# Fitting a nanobody to an ABC transport lipoprotein

The surface this nanobody covers is a patch of strands carrying aliphatic and aromatic side chains, bordered by loops and helices. It belongs to the target, an ABC-type transport auxiliary lipoprotein component domain-containing protein from Alphaproteobacteria. Every structure and outcome here is computed, and none comes from measurement.

Target sequence: MLSRRLALLALAALPASCASPNPTLYVLGIEPGPIHSAAPRVIQMRAIAVAHYLERSQIVRSSEGYRMDVLSNEWWGEPLDTMIGRILVQELNERLPGSTVYGESGAISTPPDATVEINLQRFDLNREGAVLLNAQVAVDGRTLASRGVTFTVRPADGTTAAMVAAMSMATAQLADVIAGMLAGR

Starting nanobody: EVQLLESGGGLVQPGGSLRLSCAASGFTFSSYDMSWVRQAPGKGPEWVSGISSDGGSTYYADSVQGRFTISRDNSKNTLYLQMNSLRAEDTAVYYCARVTFIFSGSTVIGVKIDSRGQGTLVTVSS

Predicted complex (target, then binder):
């Protein structure tokens, strides 16, 4: 009879400490690649479209089988679509020194001579433990070109740092292909 | 107990400047690497900048490179962020953090946050 009234006294005090875990934040790095001189002068990189499973702060480790392995405490240091777009703009500018490449949200509204569209379909480990980047790329310049691309890069070890380094290399391979497409290769 | 208290946030117009400060206590400040991390409303955290314990190395996210300058004064236990050429996308709560850097070669590719403050709001709006 009296036990119902005693149940309301629980849990008045939460821990006052700042012991809650903080995520480790990761960013993609810039990687060099082959230079091309025969590309459109003004190039716009449109906003990167990413598959819905990648629309999260947490790094997705694997999406193989019937399971998605999301890292709970290892996060991207900015939205993945924004980061990839900015990384590719920089990597394309480095590969195309005769060109100016700019992103969609830039303050400058110069009409482009070509546009680049990317739909990122996979960006995580395959069954063999290598980073798999799978994307559709479209370049609309002198001609319209479109193709699916797949890149595989093995991380140096099983750490998240090694996986992010391999992801940076895969993104650079995507930049190499885009630069080639822009230069008519 | 590690304590980090950010200040200097506020409302500023695009193209403007702000200087953030972080008062550190409860640990030997000069022995630890530090970072600024920001979080826009409804978004995940974004790493902004980092500095080595002795101030000899500085690191910047590509989105802020050339506009922001991190510094520290180990005699005053204070971390700073000078923010110039501010843009609407810089609007966020800015956190001072004690960190461990993660490298690929000589490049920072990750930041483990050991402790952080409660943050200071920066709003960039016309």
């Amino acid at each position: 009879m009296l036990s119902r009234r005693l149940a309301l006294l629980a849990l008045a005090a939460l821990p006052a400490s700042c012991a809650s875990p903080n995520p480790t934040l990761y960013v993609l790095g810039i990687e060099p690649g082959p230079i091309h001189s025969a590309a459109p002068r003004v190039i716009q990189m449109r906003a990167i479209a990413v598959a819905h499973y990648l629309e999260r702060s947490q790094i997705v480790r694997s999406s193989e089988g019937y399971r998605m392995d999301v890292l709970s405490n290892e996060w991207w240091g900015e939205p993945l679509d924004t980061m990839i777009g900015r990384i590719l703009v920089q990597e394309l500018n480095e590969r195309l020194p005769g060109s100016t490449v700019y992103g969609e949200s830039g303050a400058i509204s110069t009409p482009p001579d070509a546009t680049v569209e990317i739909n990122l379909q996979r960006f995580d480990l395959n069954r063999e433990g290598a980073v798999l980047l799978n994307a559709q790329v479209a370049v609309d310049g002198r001609t319209l070109a479109s193709r699916g691309v797949t890149f595989t890069v093995r991380p140096a070890d099983g750490t998240t740092a090694a996986m992010v380094a391999a992801m940076s290399m895969a993104t650079a391979q995507l930049a190499d292909v885009i630069a080639g497409m822009l230069a008519g290769r | 107990e590690v304590q980090l208290l950010e200040s200097g946030g506020g409302l500023v117009q695009p193209g403007g400047s702000l200087r953030l400060s972080c008062a550190a206590s409860g640990f030997t400040f000069s022995s630890y690497d530090m970072s600024w991390v920001r979080q826009a409303p409804g978004k995940g955290p974004e790493w902004v900048s980092g500095i080595s314990s002795d101030g000899g190395s500085t690191y910047y996210a590509d989105s802020v490179q050339g506009r922001f300058t991190i510094s520290r004064d180990n005699s005053k236990n204070t971390l700073y962020l000078q923010m110039n050429s501010l843009r609407a996308e810089d609007t966020a709560v800015y956190y001072c953090a004690r960190v461990t850097f993660i490298f690929s070669g000589s490049t920072v590719i990750g930041v483990k946050i050991d402790s952080r403050g409660q943050g200071t709001l920066v709003t960039v709006s016309s």

Numbering runs sequentially along each chain and follows no antibody scheme. In the binder's CDR3 loop, Ile109 and Val111 form backbone hydrogen bonds with target Val27 and Leu25, respectively. In its framework, Val37 and Pro45 lie against target Leu25, Trp47 bonds through its backbone to target Gly77, and Asp62 forms a salt bridge with target Arg86.

Each variant is made from, and compared with, the incumbent, the best design so far.

## Variant 1

Q: What do the binder mutations Ser104Asp, Val108Ile and Gly110Ser do in CDR3?

A: The variant ranks far lower and is dropped. Originally, these residues only graze the target: Ser104 at Ala165, Val108 at Val27, and Gly110 at Leu25 and Tyr26. The variant cannot be placed reliably. Gly110 sits between backbone-bonded neighbours, so a side chain may disturb their pairing, though no mutation is isolated here.

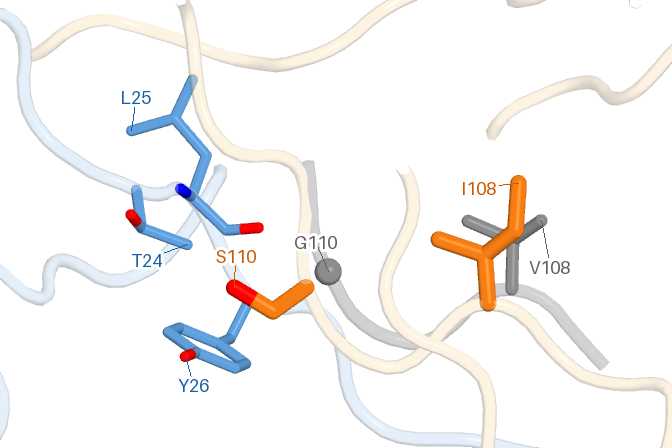
Gly110Ser and Val108Ile overlaid on the earlier pose, with old side chains gray, new ones orange, and target Thr24, Leu25 and Tyr26 blue. Throughout, dashed lines are the polar contacts of just the one model drawn; the description keeps to bonds found in a majority of the models.

## Variant 2

Q: How does Gly56Asp in CDR2 fare with Ile109Val in CDR3?

A: Predicted affinity is about unchanged, and the incumbent stays. Neither residue at 56 holds a target contact. Valine at 109 is shorter and loses target Val164, but keeps the backbone bond to Val27 and the contact with Ala161, which apparently suffice.

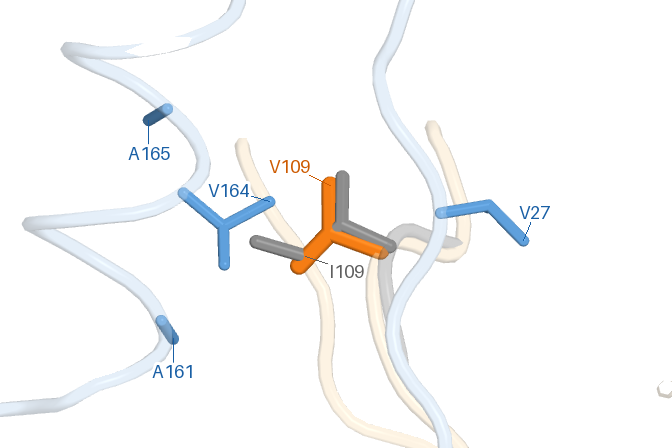
Ile109Val beside target Val27, Ala161, Val164 and Ala165.

## Variant 3

Q: What follows from Ile102Met, Ile109Val and Gly110Arg, all in CDR3?

A: The predicted effect is strongly negative, so none is kept. Binder Ile102 rests on target Tyr26 in the incumbent, whereas the variant yields no trustworthy complex. Since Ile109Val seems tolerated, suspicion falls on the bulky arginine or the flexible methionine.

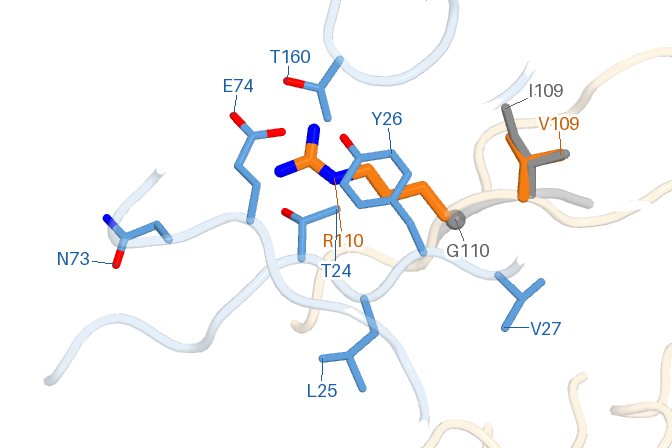
Ile109Val and Gly110Arg overlaid on the earlier pose, near target Thr24 to Val27, Asn73 and Glu74.

## Variant 4

Q: What happens when Ile109Val is paired with Val111Ile?

A: The ranking holds about level, leaving the incumbent in place. Both positions retain their backbone bonds. The larger Ile111 adds packing against target Leu25, while Val109 gives up target Val164. These changes may cancel, or each may matter little.

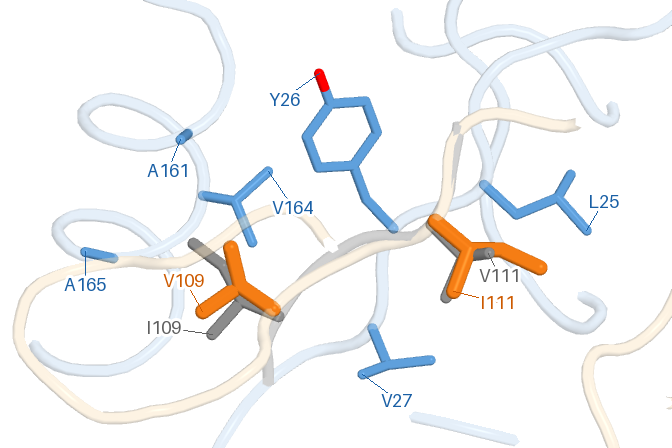
Ile109Val and Val111Ile with target Leu25, Val27, Ala161 and Val164.

## Variant 5

Q: How do the CDR3 mutations Phe103Tyr, Ser104Ala and Val111Ile fare?

A: The modelled interaction gets stronger, and this variant becomes the incumbent. Tyr103 brushes target Ala161, where phenylalanine has no lasting contact, and Ala104 grazes target Ala165 just as serine does. Ile111 keeps its backbone bond and settles against target Leu25, which binder Ile113 stops touching. A better hydrophobic fit around that leucine is plausible, but the gain belongs to the mutations jointly.

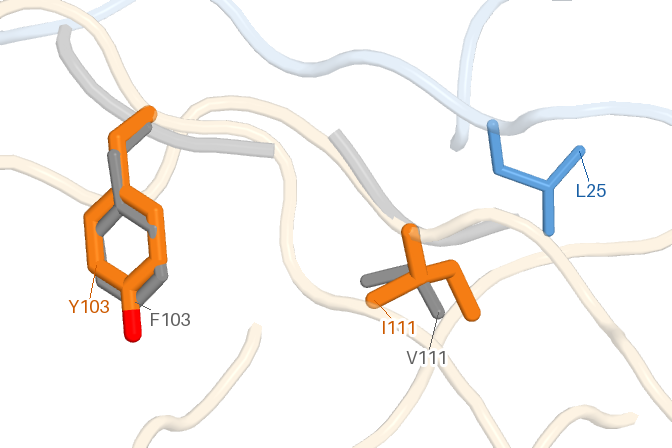
Val111Ile and Phe103Tyr, shown with target Leu25.

## Variant 6

Q: What do the reversions Tyr103Phe and Ile111Val do?

A: Predicted affinity falls, so Tyr103 and Ile111 stay. Position 103 loses its light touch on target Ala161, and position 111 its packing on target Leu25, although binder Ile113 regains that leucine. Only Ser104Ala remains, so it cannot by itself account for the preceding gain.

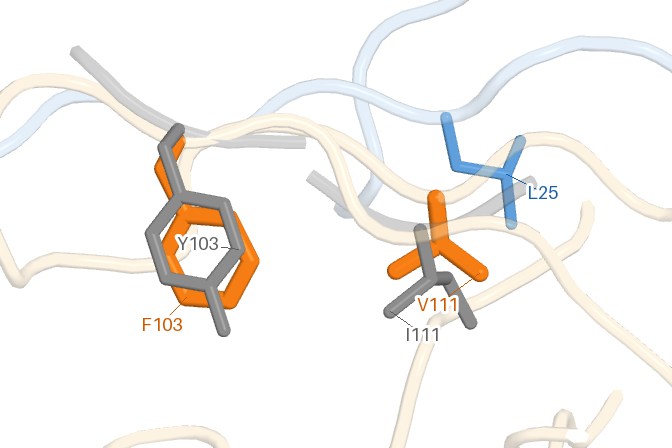
Ile111Val and Tyr103Phe, shown with target Leu25.

## Variant 7

Q: What comes of the isomer swaps Ile109Leu and Ile111Leu?

A: This variant ranks lower and is set aside. The backbone bonds survive and Leu111 still meets target Leu25, but position 109 moves from target Ala161 and Val164 to Val164 and Ala165, and the binder shifts. Isoleucine and valine branch at the beta carbon, which favors an extended backbone. Leucine branches farther out and may suit this segment less.

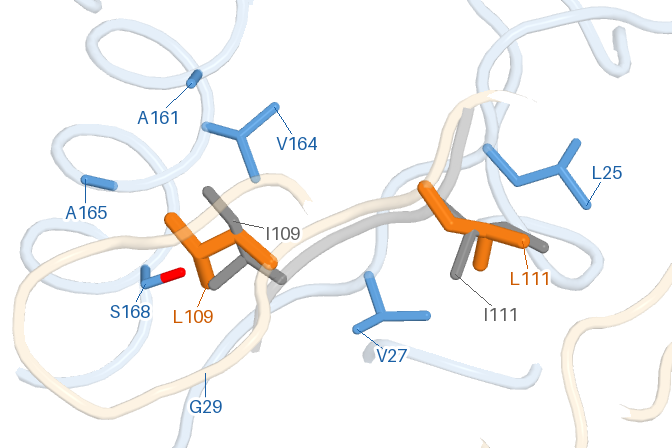
Ile109Leu and Ile111Leu among target Leu25, Val27, Ala161, Val164 and Ala165.

## Variant 8

Q: How does the design respond to Ser106Asn and Val108Leu in CDR3?

A: The predicted effect is roughly neutral, and neither is adopted. Position 106 has no persistent contact before or after, and position 108 merely skims target Val27 either way. Such peripheral side chains probably have room to vary.

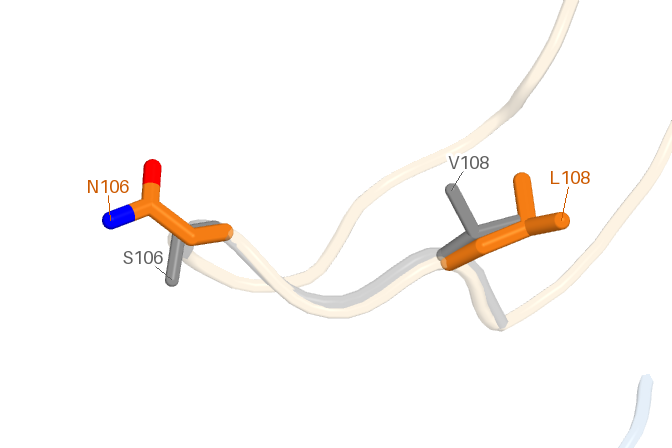
Val108Leu and Ser106Asn, with no target residue near enough to draw.

## Variant 9

Q: What is the effect of Tyr103Phe with Lys112Glu in CDR3?

A: The modelled interaction gets much weaker, and the incumbent stands. Beforehand, Tyr103 and Lys112 lightly touch target Ala161 and Thr24, respectively; afterwards, the binder's placement is uncertain. Other designs dock with Phe103, which points to the charge reversal, although the lysine's slight contact does not explain so large a loss.

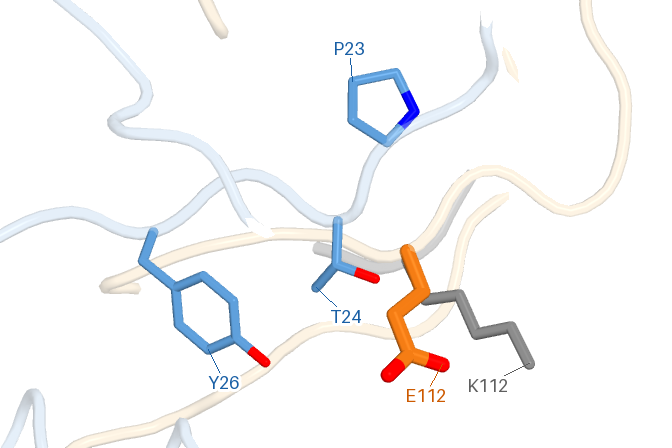
Lys112Glu overlaid on the earlier pose, beside target Pro23, Thr24 and Tyr26.

## Variant 10

Q: Where do Gly110Phe and Lys112His leave the design?

A: It ranks far lower, and both are discarded. The original residues sit lightly against target Thr24, Leu25 and Tyr26, and no dependable arrangement emerges with their replacements. A phenyl ring at 110 could crowd that strand, and losing the lysine's charge may contribute.

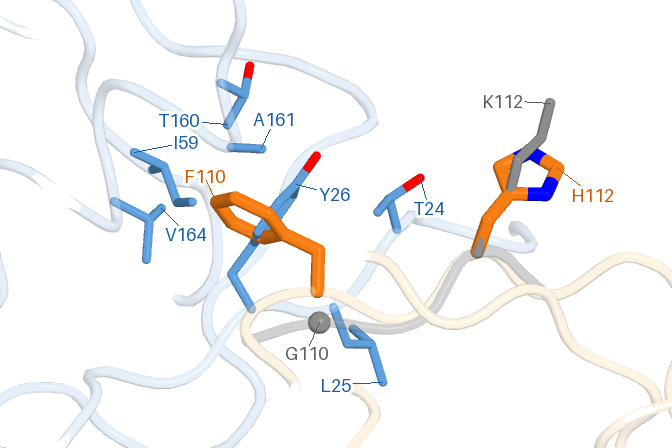
Gly110Phe and Lys112His overlaid on the earlier pose, near target Thr24, Leu25, Tyr26 and Ala161.

## Variant 11

Q: What does Ser57Ile in the binder's CDR2 do alongside Ile109Val?

A: Predicted affinity rises, and both pass into a new incumbent. Position 57 makes no stable contact in either form. Val109 again keeps target Val27 and Ala161 while losing Val164. Its earlier neutral showings suggest a role for Ile57 or the altered CDR3 background, but the contacts leave the gain unexplained.

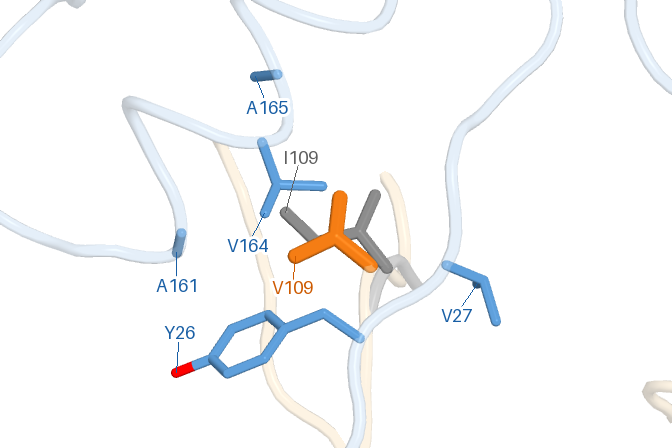
Ile109Val with target Tyr26, Val27, Ala161, Val164 and Ala165.

## Variant 12

Q: How do Gly110Glu and Ile113Val in CDR3 compare with the incumbent?

A: Predicted affinity falls sharply, so neither is retained. In the incumbent, Ile113 leans on target Asn22 and Gly110 skims target Leu25 and Tyr26. The variant has no reliable docking geometry, as with the other replacements of Gly110. That pattern implicates glutamate without clearing Ile113Val.

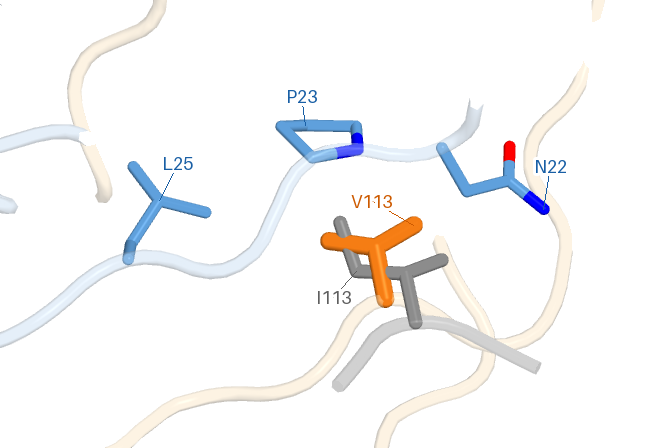
Ile113Val beside target Asn22, Pro23 and Leu25.

## Variant 13

Q: What results from combining Gly56Asp and Val108Ile?

A: The variant ranks higher and takes over as incumbent. Neither position holds a consistent target contact before or after, so the interface offers no direct explanation. An effect on loop shape is possible, but neither mutation can be credited separately.

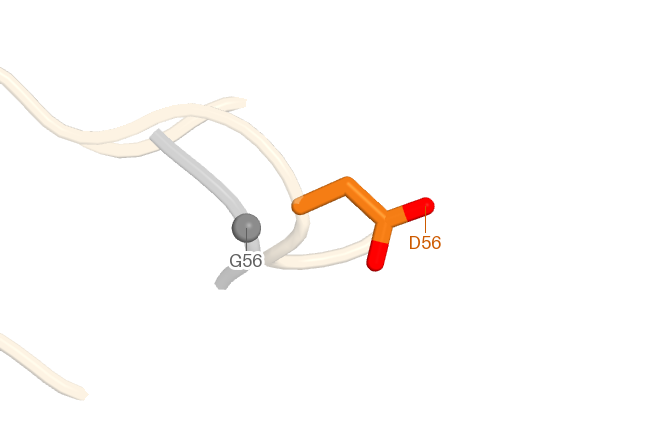
Gly56Asp, with no target residue close enough to show.

## Variant 14

Q: What happens with Tyr59Ile in CDR2 and Lys112Ser in CDR3?

A: The predicted effect is negative, and the incumbent remains. Binder Tyr59 lies against target Val27, a contact isoleucine fails to keep. Ser112 grazes target Thr24 as lysine does, and binder Val109 gains packing on target Tyr26. Losing the aromatic ring's reach is a plausible cause, as is losing the positive charge.

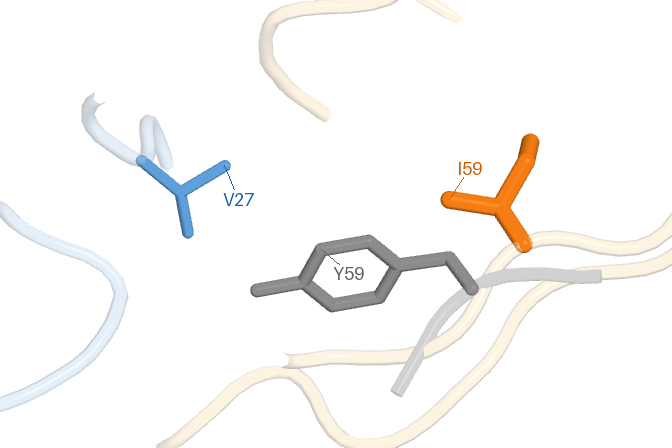
Tyr59Ile with target Val27.

## Variant 15

Q: What do Tyr59Gly and Ile113Leu do together?

A: The modelled interaction gets much weaker, and the pair is rejected. Target Val27 loses packing from both binder position 59 and Trp47, while position 113 switches from target Asn22 to Leu25. Binder Asp62 regains its salt bridge with target Arg86, which does not compensate. Uncovering hydrophobic Val27 may be costly, though the leucine could share responsibility.

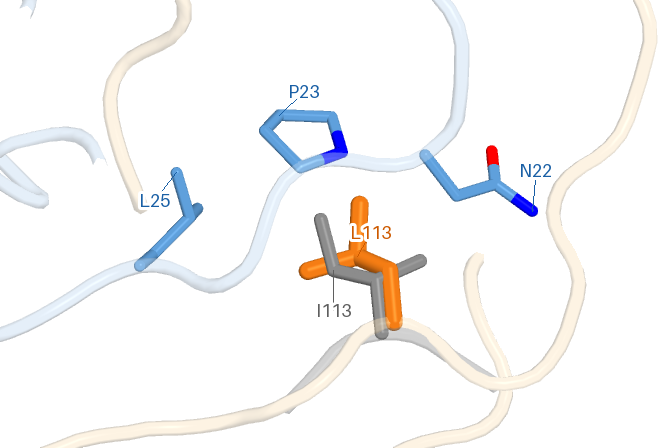
Ile113Leu, with the old binder overlaid on the new pose, near target Asn22, Pro23 and Leu25.

## Variant 16

Q: How does Ile102Met fare with Ile111Thr?

A: The ranking drops steeply, and the incumbent is unchanged. Ile102 normally contacts target Thr24 and Tyr26, and Ile111 covers target Leu25, but the variant gives no credible placement. Threonine preserves beta branching yet would put a hydroxyl against a hydrophobic side chain. Methionine may also fit poorly, and the effects cannot be separated.

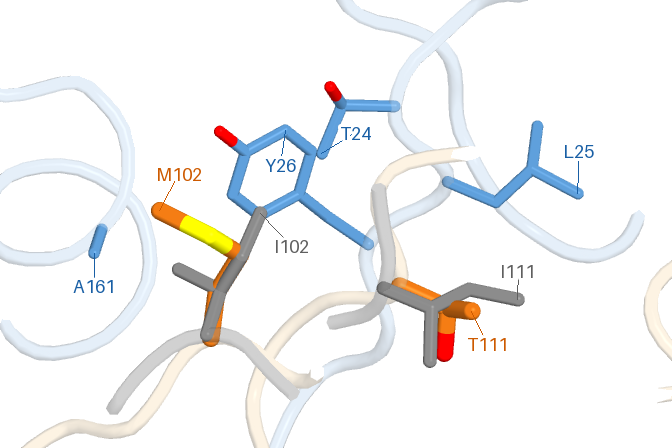
Ile111Thr and Ile102Met with target Thr24, Leu25, Tyr26 and Ala161.

## The resulting design

Variant 13 is the best overall and ranks far higher than the start, with a confidently predicted interface. It carries Gly56Asp, Ser57Ile, Phe103Tyr, Ser104Ala, Val108Ile, Ile109Val and Val111Ile.

Final nanobody: EVQLLESGGGLVQPGGSLRLSCAASGFTFSSYDMSWVRQAPGKGPEWVSGISSDGDITYYADSVQGRFTISRDNSKNTLYLQMNSLRAEDTAVYYCARVTFIYAGSTIVGIKIDSRGQGTLVTVSS

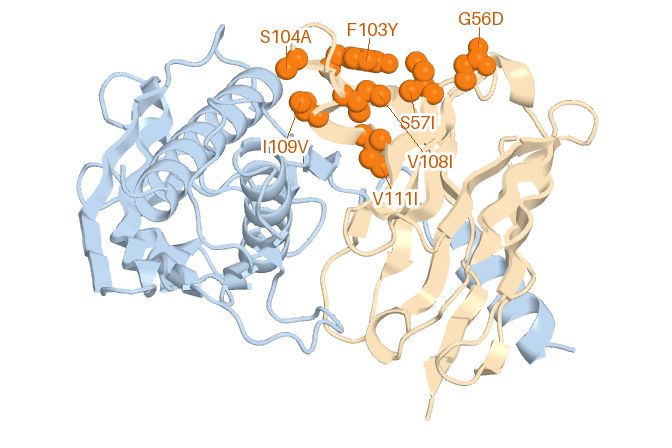
The final complex, with the target pale blue, the binder pale orange and side chains differing from the start as orange spheres.

## What this target wants

The predictions favor a CDR3 that pairs its backbone with target Leu25 and Val27, using beta-branched hydrophobic residues, Val109 and Ile111, on either side of Gly110. Nearby, binder Ile102 covers target Thr24 and Tyr26, and Ile113 meets target Asn22.

Outside CDR3, the favored design holds nonpolar Val37 and Pro45 against target Leu25, and aromatic Trp47 and Tyr59 against target Val27. Its polar side chains meet polar partners: Glu46 at target Glu78, Asp62 and Ser63 at target Arg86, and Arg116 at target Asn22. The mutations retained at 56, 57, 103, 104 and 108 make little or no contact and are supported only in combinations.

The predictions most consistently disfavor replacing Gly110. They also argue against leucines at 109 and 111, a polar residue at 111, methionine at 102, and replacing Tyr59, Lys112 or Ile113, although each warning rests on variants with more than one mutation.